User: The target is a bacterial HTH LysR-type domain-containing protein: MEFRQLGYFVAVAEERHFGRAARRLYVTGPSLSQQIQALERDLHVTLFERSPRSVVLTPAGEVLLQHAHVLLARAERARDEVRSVGPL

The starting binder is a nanobody, numbered sequentially along its chain: QVQLQESGGGLVQAGGSLRLSCAASGSISSIIYMGWYRQAPGKLRELVAAIFRTGKTIYADSVKGRFTISRDNAKNTVYLQMNSLKAEDTAVYYCNAMTITGPDWRFYWGQGTQVTVSS

Co-folded model of the target and the binder:
Amino acid sequence: MEFRQLGYFVAVAEERHFGRAARRLYVTGPSLSQQIQALERDLHVTLFERSPRSVVLTPAGEVLLQHAHVLLARAERARDEVRSVGPL
Amino acid sequence: QVQLQESGGGLVQAGGSLRLSCAASGSISSIIYMGWYRQAPGKLRELVAAIFRTGKTIYADSVKGRFTISRDNAKNTVYLQMNSLKAEDTAVYYCNAMTITGPDWRFYWGQGTQVTVSS
């Protein structure tokens, strides 16, 4: 599970549309779909129920969304704290 | 560029209530969610509540049932209604917003507002 994949997951969950999320992320729709599928394989769950016209979070997707907020915030906080130490 | 302005903190007796406000300005179209974190002395900053652009809400287990997050889209403002306050709710409360653009995500933080719950 990669932090980039979590960011992609959050974007899809918010947009409820792979095409709109891909445009926000500056990637192609197929590339975004492949990354979400890789995340689903890594976690051994389905995160979205999707049809040609519908994208909805599964129960596992709802759980991941909660954790993704915390993980991404903690990652940025950690980056900021490391950078504030300055050169040795 | 997102600017966050917090208000509503203060001293309150246990069992009491407070309402925090956070107004967002700047590049607000990129905001995926807004929310509240808190940090007690000697502890890590923790999520309290968040609300997505879609209206979906998330709460920490420790505040579920007592705190309510809401949003006024016309004012680009989020609120945290805190009821049944306890001593362990004493912390600095930070408004935050998350944006995603391309491969990057960013977090913006307010300056923090102190909430103190006395017995």
């Amino acid at each position: 599970m990669e932090f980039r994949q979590l960011g992609y997951f959050v974007a899809v969950a918010e947009e409820r549309h792979f095409g709109r999320a891909a445009r926000r992320l500056y990637v192609t729709g197929p590339s975004l779909s492949q990354q979400i599928q890789a995340l689903e394989r890594d976690l051994h769950v389905t995160l979205f129920e999707r049809s040609p016209r519908s994208v909805v979070l599964t129960p596992a997707g709802e759980v991941l969304l909660q954790h993704a907020h915390v993980l991404l915030a903690r990652a940025e906080r950690a980056r900021d704290e490391v950078r504030s130490v300055g050169p040795l | 560029q997102v600017q966050l302005q917090e208000s509503g903190g203060g001293l309150v007796q246990a069992g009491g209530s407070l309402r925090l406000s956070c107004a967002a300005s700047g590049s607000i179209s990129s905001i995926i969610y807004m929310g509240w974190y808190r940090q007690a002395p000697g502890k890590l900053r923790e999520l309290v509540a968040a609300i997505f652009r879609t209206g979906k809400t998330i709460y920490a287990d420790s505040v579920k049932g007592r705190f309510t997050i809401s949003r006024d889209n016309a004012k680009n403002t989020v609120y945290l209604q805190m009821n049944s306050l306890k001593a362990e709710d004493t912390a600095v409360y930070y408004c935050n917003a998350m944006t995603i653009t391309g491969p990057d995500w960013r977090f913006y933080w307010g300056q923090g507002t102190q909430v103190t719950v006395s017995s």

Expert: Every structure and outcome here reflects a computed view of the interface, and none is a laboratory measurement.

User: The binder's Tyr59, in CDR2, only grazes target Gln66. What does p.Tyr59Trp do?

Expert: The predicted effect is neutral, so the starting design remains the incumbent. Trp59 hydrogen-bonds to Gln66 through its backbone, and binder Ile100 gains contact with target Arg24, without a clear benefit.

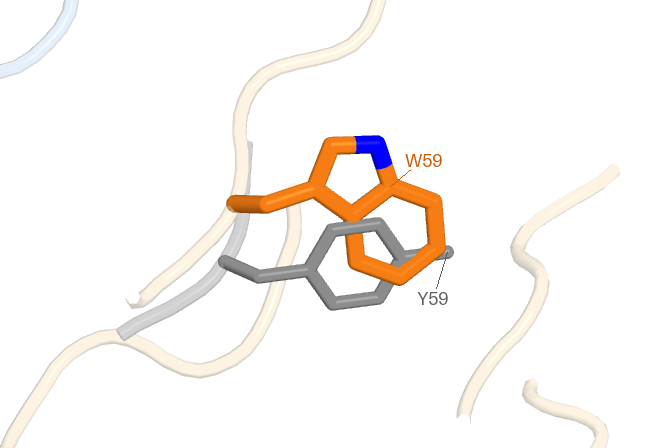
Close-up of p.Tyr59Trp, with the old side chain gray and the new one orange; target residues, blue in close-ups, are too distant to appear. Dashes in these pictures mark polar contacts in a single prediction; only those that persist from model to model count as bonds in the text.

User: Ser30, in CDR1, brushes target Arg24. What about p.Ser30Asn?

Expert: Predicted stability is essentially unchanged, and the incumbent stays. Asn30 hydrogen-bonds to Arg24, but binder Arg106 now sits near target Arg83, and their like charges may offset the gain.

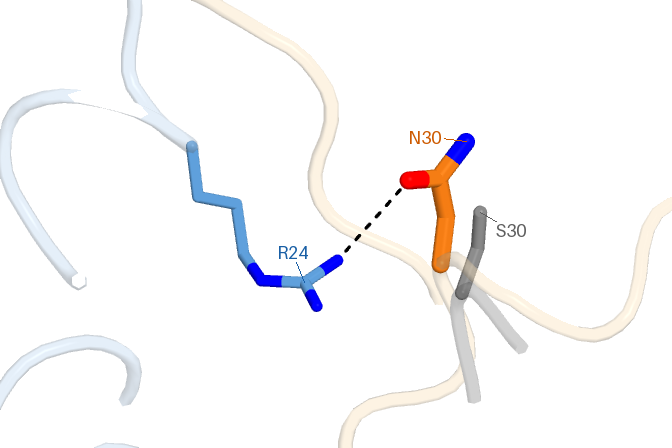
The p.Ser30Asn substitution with target Arg24.

User: Now take p.Phe52Thr, p.Gly102Phe and p.Arg106Tyr. Phe52 in CDR2 rests against target Glu14 and Leu65. In CDR3, Gly102 shares a backbone-to-backbone hydrogen bond with target Arg24, and Arg106 skims target Glu76.

Expert: The predicted effect is negative, and the design is dropped. No reliable binding mode emerges, so the new contacts are unknown. Threonine may cover too little of Leu65, or phenylalanine may crowd the close approach that glycine allows.

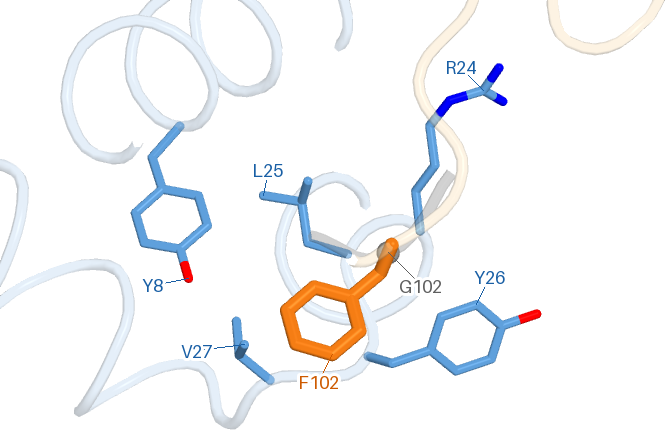
The p.Gly102Phe substitution among target Tyr8, Arg24, Leu25, Tyr26 and Val27.

User: What about p.Arg53Glu, p.Thr101Gln and p.Phe107Tyr? Arg53 in CDR2 forms salt bridges with target Glu14 and Glu15, though it lies near target Arg24. In CDR3, Thr101 touches target Tyr26, and Phe107 lies on target Leu72, Ala73 and Glu76.

Expert: These are predicted to destabilize the complex and are discarded. The binder's placement is uncertain. Putting an acid beside two glutamates is a plausible cause, though the other substitutions may contribute.

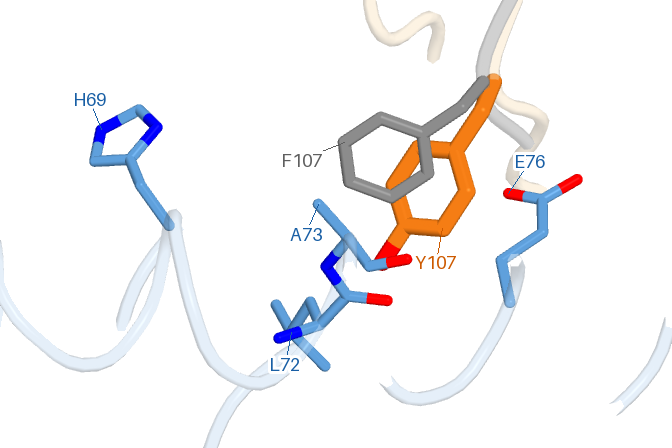
The p.Phe107Tyr substitution, overlaid on the incumbent's pose, with target His69, Leu72, Ala73 and Glu76.

User: Ile32 in CDR1 leans on target Glu14 and Arg24, Ile100 in CDR3 on target Val10, and Phe107 on the helix around target Leu72. How do p.Ile32Asn, p.Ile100Val and p.Phe107Leu fare?

Expert: Their predicted effect is negative, so the incumbent holds. There is no trustworthy pose to inspect, but each substitution removes nonpolar surface, which could loosen the packing.

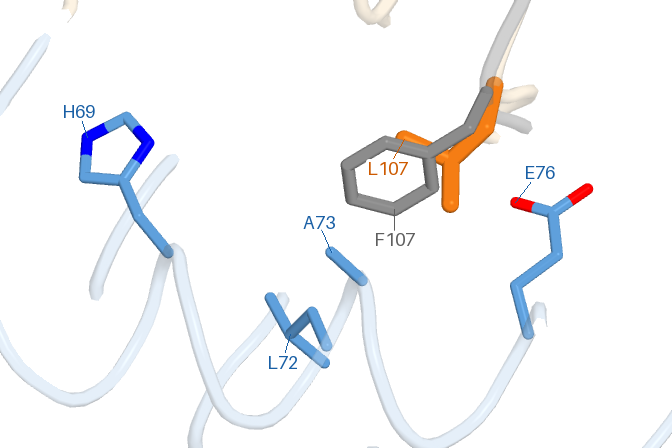
The p.Phe107Leu substitution, overlaid on the incumbent's pose, with target His69, Leu72, Ala73 and Glu76.

User: And p.Ile58Leu, p.Gly102Ile and p.Arg106His? Ile58 in CDR2 contacts target Leu65 and Gln66, Gly102 bonds to target Arg24, and Arg106 is just within reach of target Glu76.

Expert: The combination is predicted to destabilize the complex and is set aside. Its geometry is unresolved. Both designs with bulk at position 102 lose ground, which suggests glycine suits the spot, although both also replace Arg106.

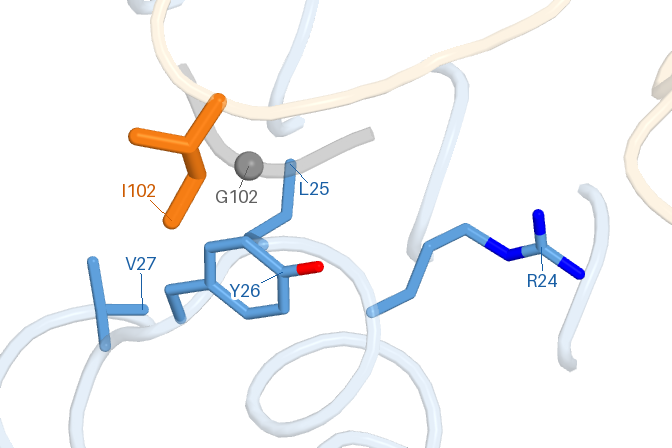
The p.Gly102Ile substitution, overlaid on the incumbent's pose, with target Arg24, Leu25, Tyr26 and Val27.

User: Ser29 in CDR1 makes glancing contact with target Arg24. What does p.Ser29Phe do?

Expert: The predicted effect is negligible, and it is not kept. The ring hardly reaches Arg24 either. Elsewhere, binder Trp105 loses its hydrogen bond to the backbone of target Leu72, and binder Arg106 nears the like-charged target Arg79.

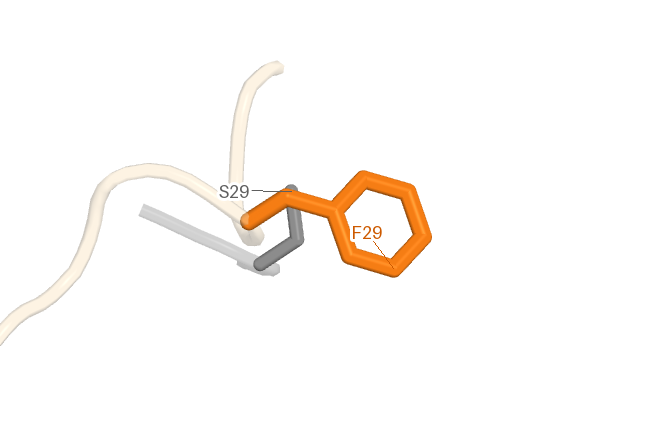
The p.Ser29Phe substitution, with no target residue near enough to draw.

User: Consider p.Tyr33Ser, p.Phe52Leu and p.Lys56Leu. Tyr33 in CDR1 sits against target His69, and Phe52 against target Glu14 and Leu65. Lys56 in CDR2 touches that leucine and forms a salt bridge with target Glu62.

Expert: Together they are predicted to stabilize the complex, and this design becomes the incumbent. Ser33 hydrogen-bonds to His69, Leu52 keeps the phenylalanine's partners, and Leu56 gives up the salt bridge, only grazing target Arg16, Leu57 and Leu65. Binder Ile100 also gains contact with target Arg24. Smaller side chains may let the binder settle closer, but no single substitution can take the credit.

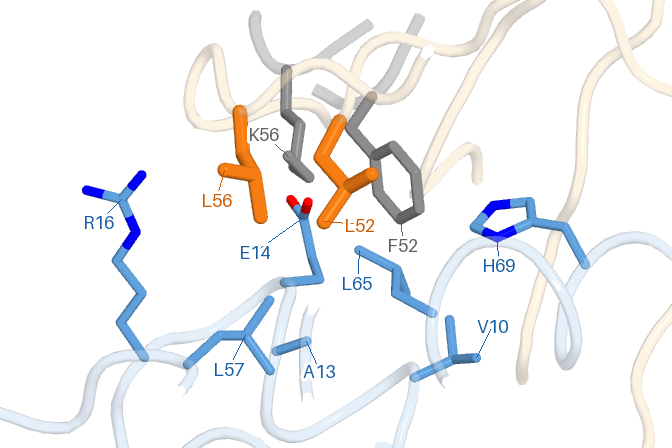
The p.Phe52Leu and p.Lys56Leu substitutions, with target residues including Glu14, Arg16, Leu57 and Leu65.

User: What about p.Leu52Arg, p.Arg53His and p.Trp105Val? Leu52 contacts target Glu14 and Leu65, and Arg53 pairs with target Glu14 and Glu15. Trp105 in CDR3 lies against target Phe3 and Leu72 and hydrogen-bonds to the latter's backbone.

Expert: The predicted effect is strongly negative, and all are discarded. No dependable pose is found. The design probably sacrifices salt bridges and aromatic packing at once, while placing a charge near Leu65.

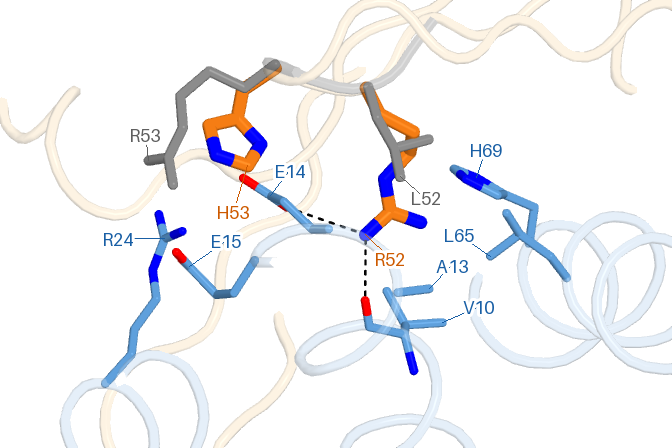
The p.Leu52Arg and p.Arg53His substitutions, with target residues including Glu14, Glu15, Arg24 and Leu65.

User: Take p.Leu56Met, p.Ile58Phe and p.Ile100Thr. Leu56 has only faint contacts, while Ile58 meets target Leu65, Gln66 and His69. Ile100 packs against target Gly7, Val10 and Arg24, bonding to that arginine through its backbone.

Expert: This design is predicted to destabilize the complex, so the incumbent stands. Met56 gains packing with target Leu57 and Glu62, but Phe58 loses His69, and Thr100 retains only a slight touch on Arg24. The lost nonpolar contact at position 100 is a likely contributor.

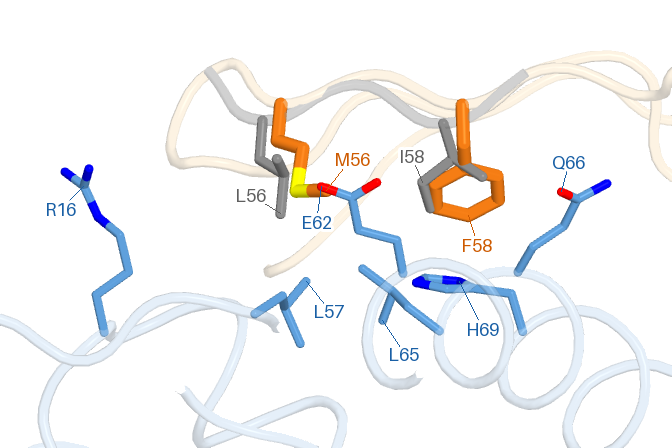
The p.Ile58Phe and p.Leu56Met substitutions, with target residues including Leu57, Glu62, Leu65, Gln66 and His69.

User: Ser33 hydrogen-bonds to target His69. What happens with p.Ser33Arg alone?

Expert: It is predicted to destabilize the complex severely and is rejected. The binder has no convincing placement. Since bulky tyrosine is accommodated here in the starting design, positive charge beside His69 may matter more than size.

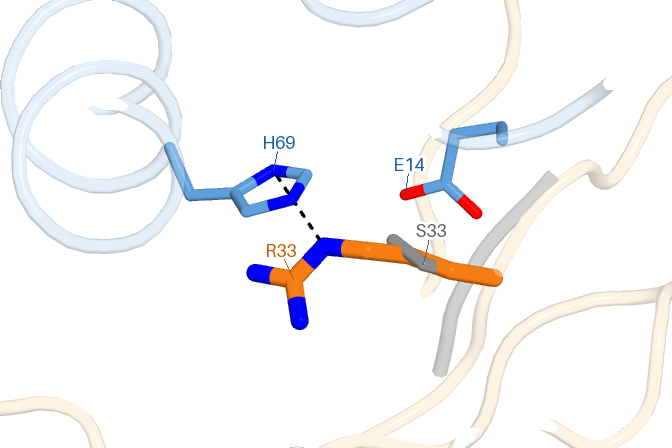
The p.Ser33Arg substitution with target Glu14 and His69.

User: And p.Trp105Phe, where tryptophan covers target Phe3 and Leu72 and bonds to the leucine's backbone?

Expert: The predicted effect is negative, so tryptophan stays. Phe105 contacts target Gly7 instead, and its ring cannot donate that hydrogen bond. The binder also loses the bond from Ser33 to target His69, and the packing of Ile100 and Thr101 on target Val10 and Tyr26. The larger indole ring seems to hold the wider interface in place.

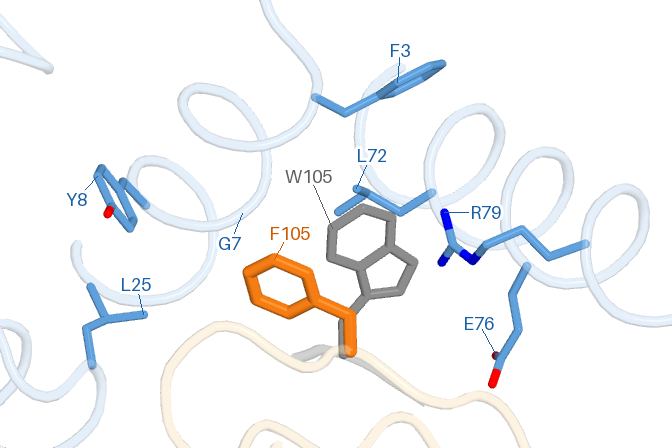
The p.Trp105Phe substitution, with target residues including Phe3, Gly7 and Leu72.

User: Thr99 in CDR3 has no consistent contact with the target. What does p.Thr99Glu do?

Expert: It is predicted to stabilize the complex and joins the incumbent. Glu99 makes no lasting contact either, so the contacts offer no direct explanation. Elsewhere, the backbone of binder Ser30 bonds to target Arg24, Ile32 reaches target Ala11, and Thr54 bonds to the backbone of target Glu14, while Met98 leaves target Val10. The loops may shift subtly.

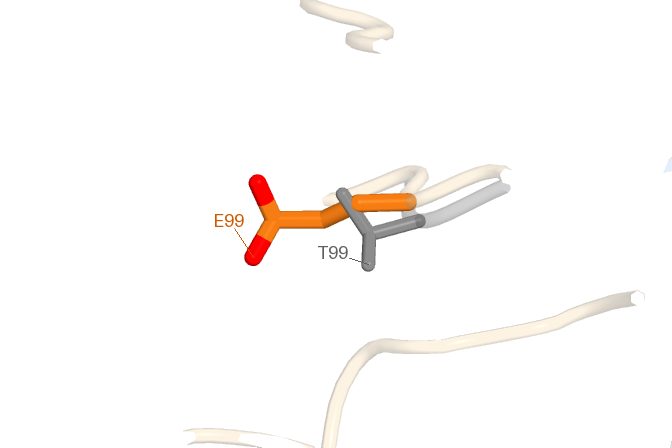
The p.Thr99Glu substitution, with no target residue near enough to draw.

User: How about p.Ser30Lys, p.Arg53Lys and p.Thr54Asp? Ser30 bonds to target Arg24 through its backbone, Arg53 pairs with target Glu14 and Glu15, and Thr54 in CDR2 packs against and hydrogen-bonds to Glu14.

Expert: The predicted effect is negative, and none is kept. Lys30 preserves its bond. Lys53 keeps a backbone bond to Glu14 but loses the salt bridges and remains near Arg24. Asp54 forms a salt bridge with target Arg16, yet trades its Glu14 hydrogen bonds for a like-charge encounter. Weaker pairing around Glu14 probably outweighs the new bridge.

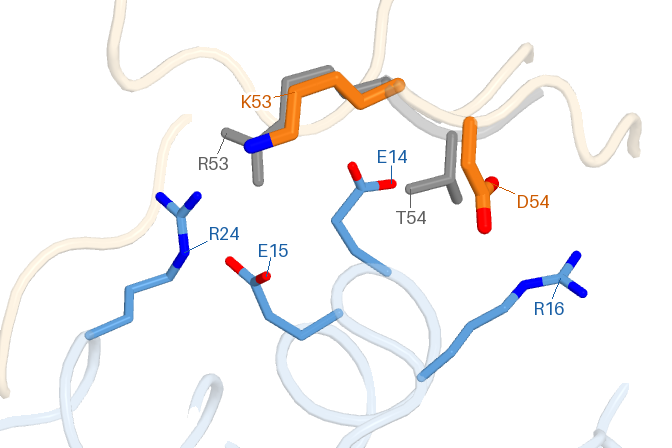
The p.Arg53Lys and p.Thr54Asp substitutions with target Glu14, Glu15, Arg16 and Arg24.

User: What does p.Thr54Asn do to that threonine's hydrogen bonds and packing with target Glu14?

Expert: Its predicted effect is positive, making this the new incumbent. Asn54 stays against Glu14 and hydrogen-bonds to the backbones of target Ala13 and Glu14. Binder Ser33 gains packing with target His69, though Arg53 loses its backbone bond to Glu14 and Ile100 its packing on target Arg24. A neutral amide can donate hydrogen bonds without repelling the glutamate, which probably explains why it suits a site where aspartate meets like charge.

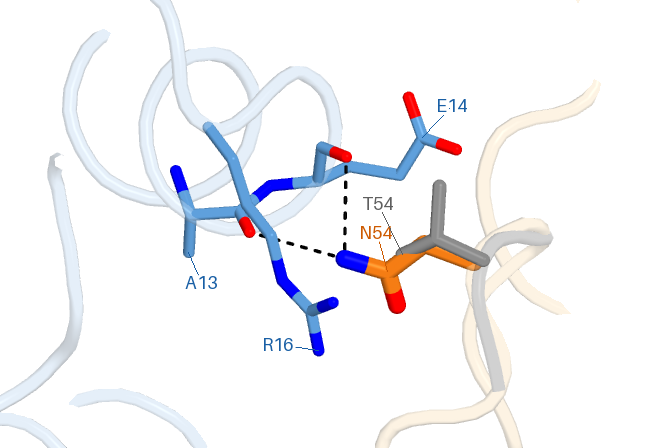
The p.Thr54Asn substitution with target Ala13, Glu14 and Arg16.

User: Ile32 now contacts target Val10, Ala11, Glu14 and Arg24. What about p.Ile32Val?

Expert: Predicted stability is about level, so isoleucine stays. Val32 loses Val10 and Ala11, and the backbone of binder Asn54 lets go of Glu14. New packing by binder Leu52 on target Ala13 and Ile100 on Arg24 may compensate.

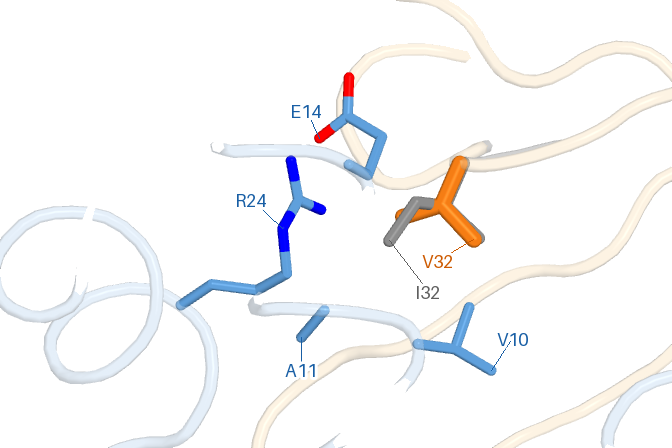
The p.Ile32Val substitution with target Val10, Ala11, Glu14 and Arg24.

User: In this incumbent, Ser29 has no persistent target contact. What does p.Ser29Phe do here?

Expert: The predicted effect is neutral, and the incumbent is unchanged. Phe29 finds no steady partner. Binder Tyr37 and Ala50 gain contact with target His69, while Ser33 loses its packing there and Arg53 loses its salt bridges. These shifts may cancel out.

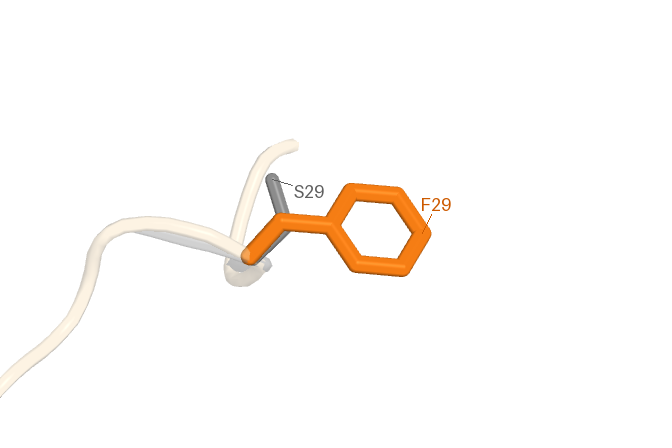
The p.Ser29Phe substitution, again with no target residue near enough to draw.

User: Which design is best overall?

Expert: The one carrying p.Tyr33Ser, p.Phe52Leu, p.Thr54Asn, p.Lys56Leu and p.Thr99Glu. It is predicted to stabilize the complex greatly relative to the start, with a confidently modelled interface.

Its sequence is: QVQLQESGGGLVQAGGSLRLSCAASGSISSIISMGWYRQAPGKLRELVAAILRNGLTIYADSVKGRFTISRDNAKNTVYLQMNSLKAEDTAVYYCNAMEITGPDWRFYWGQGTQVTVSS

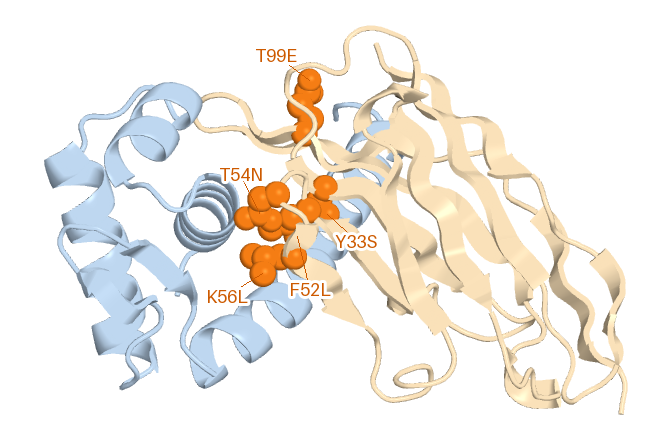
The whole final complex, with the target pale blue, the binder pale orange and the substituted side chains as orange spheres.

User: What does this target want from a binder?

Expert: Around target Ala13, Glu14 and Glu15, the predictions favor arginine at binder position 53 and a neutral hydrogen-bond donor, best asparagine, at 54. Along the target helix from Leu65 to Glu76, they favor nonpolar Leu52 and Ile58, small polar Ser33, and aromatic Trp105 and Phe107, supported by framework Tyr37 and Leu47. Near target Val10 and Arg24, they favor isoleucine or valine at 32, isoleucine at 100 and glycine at 102. Glu99 is favored without touching the target, while the substitutions at 29, 30 and 59 alone make little difference.

The clearest things to avoid are arginine at 33 and phenylalanine in place of Trp105. Acids at 53 or 54, bulk at 102 and smaller residues at 100 also look unfavorable, though that evidence comes only from combined substitutions.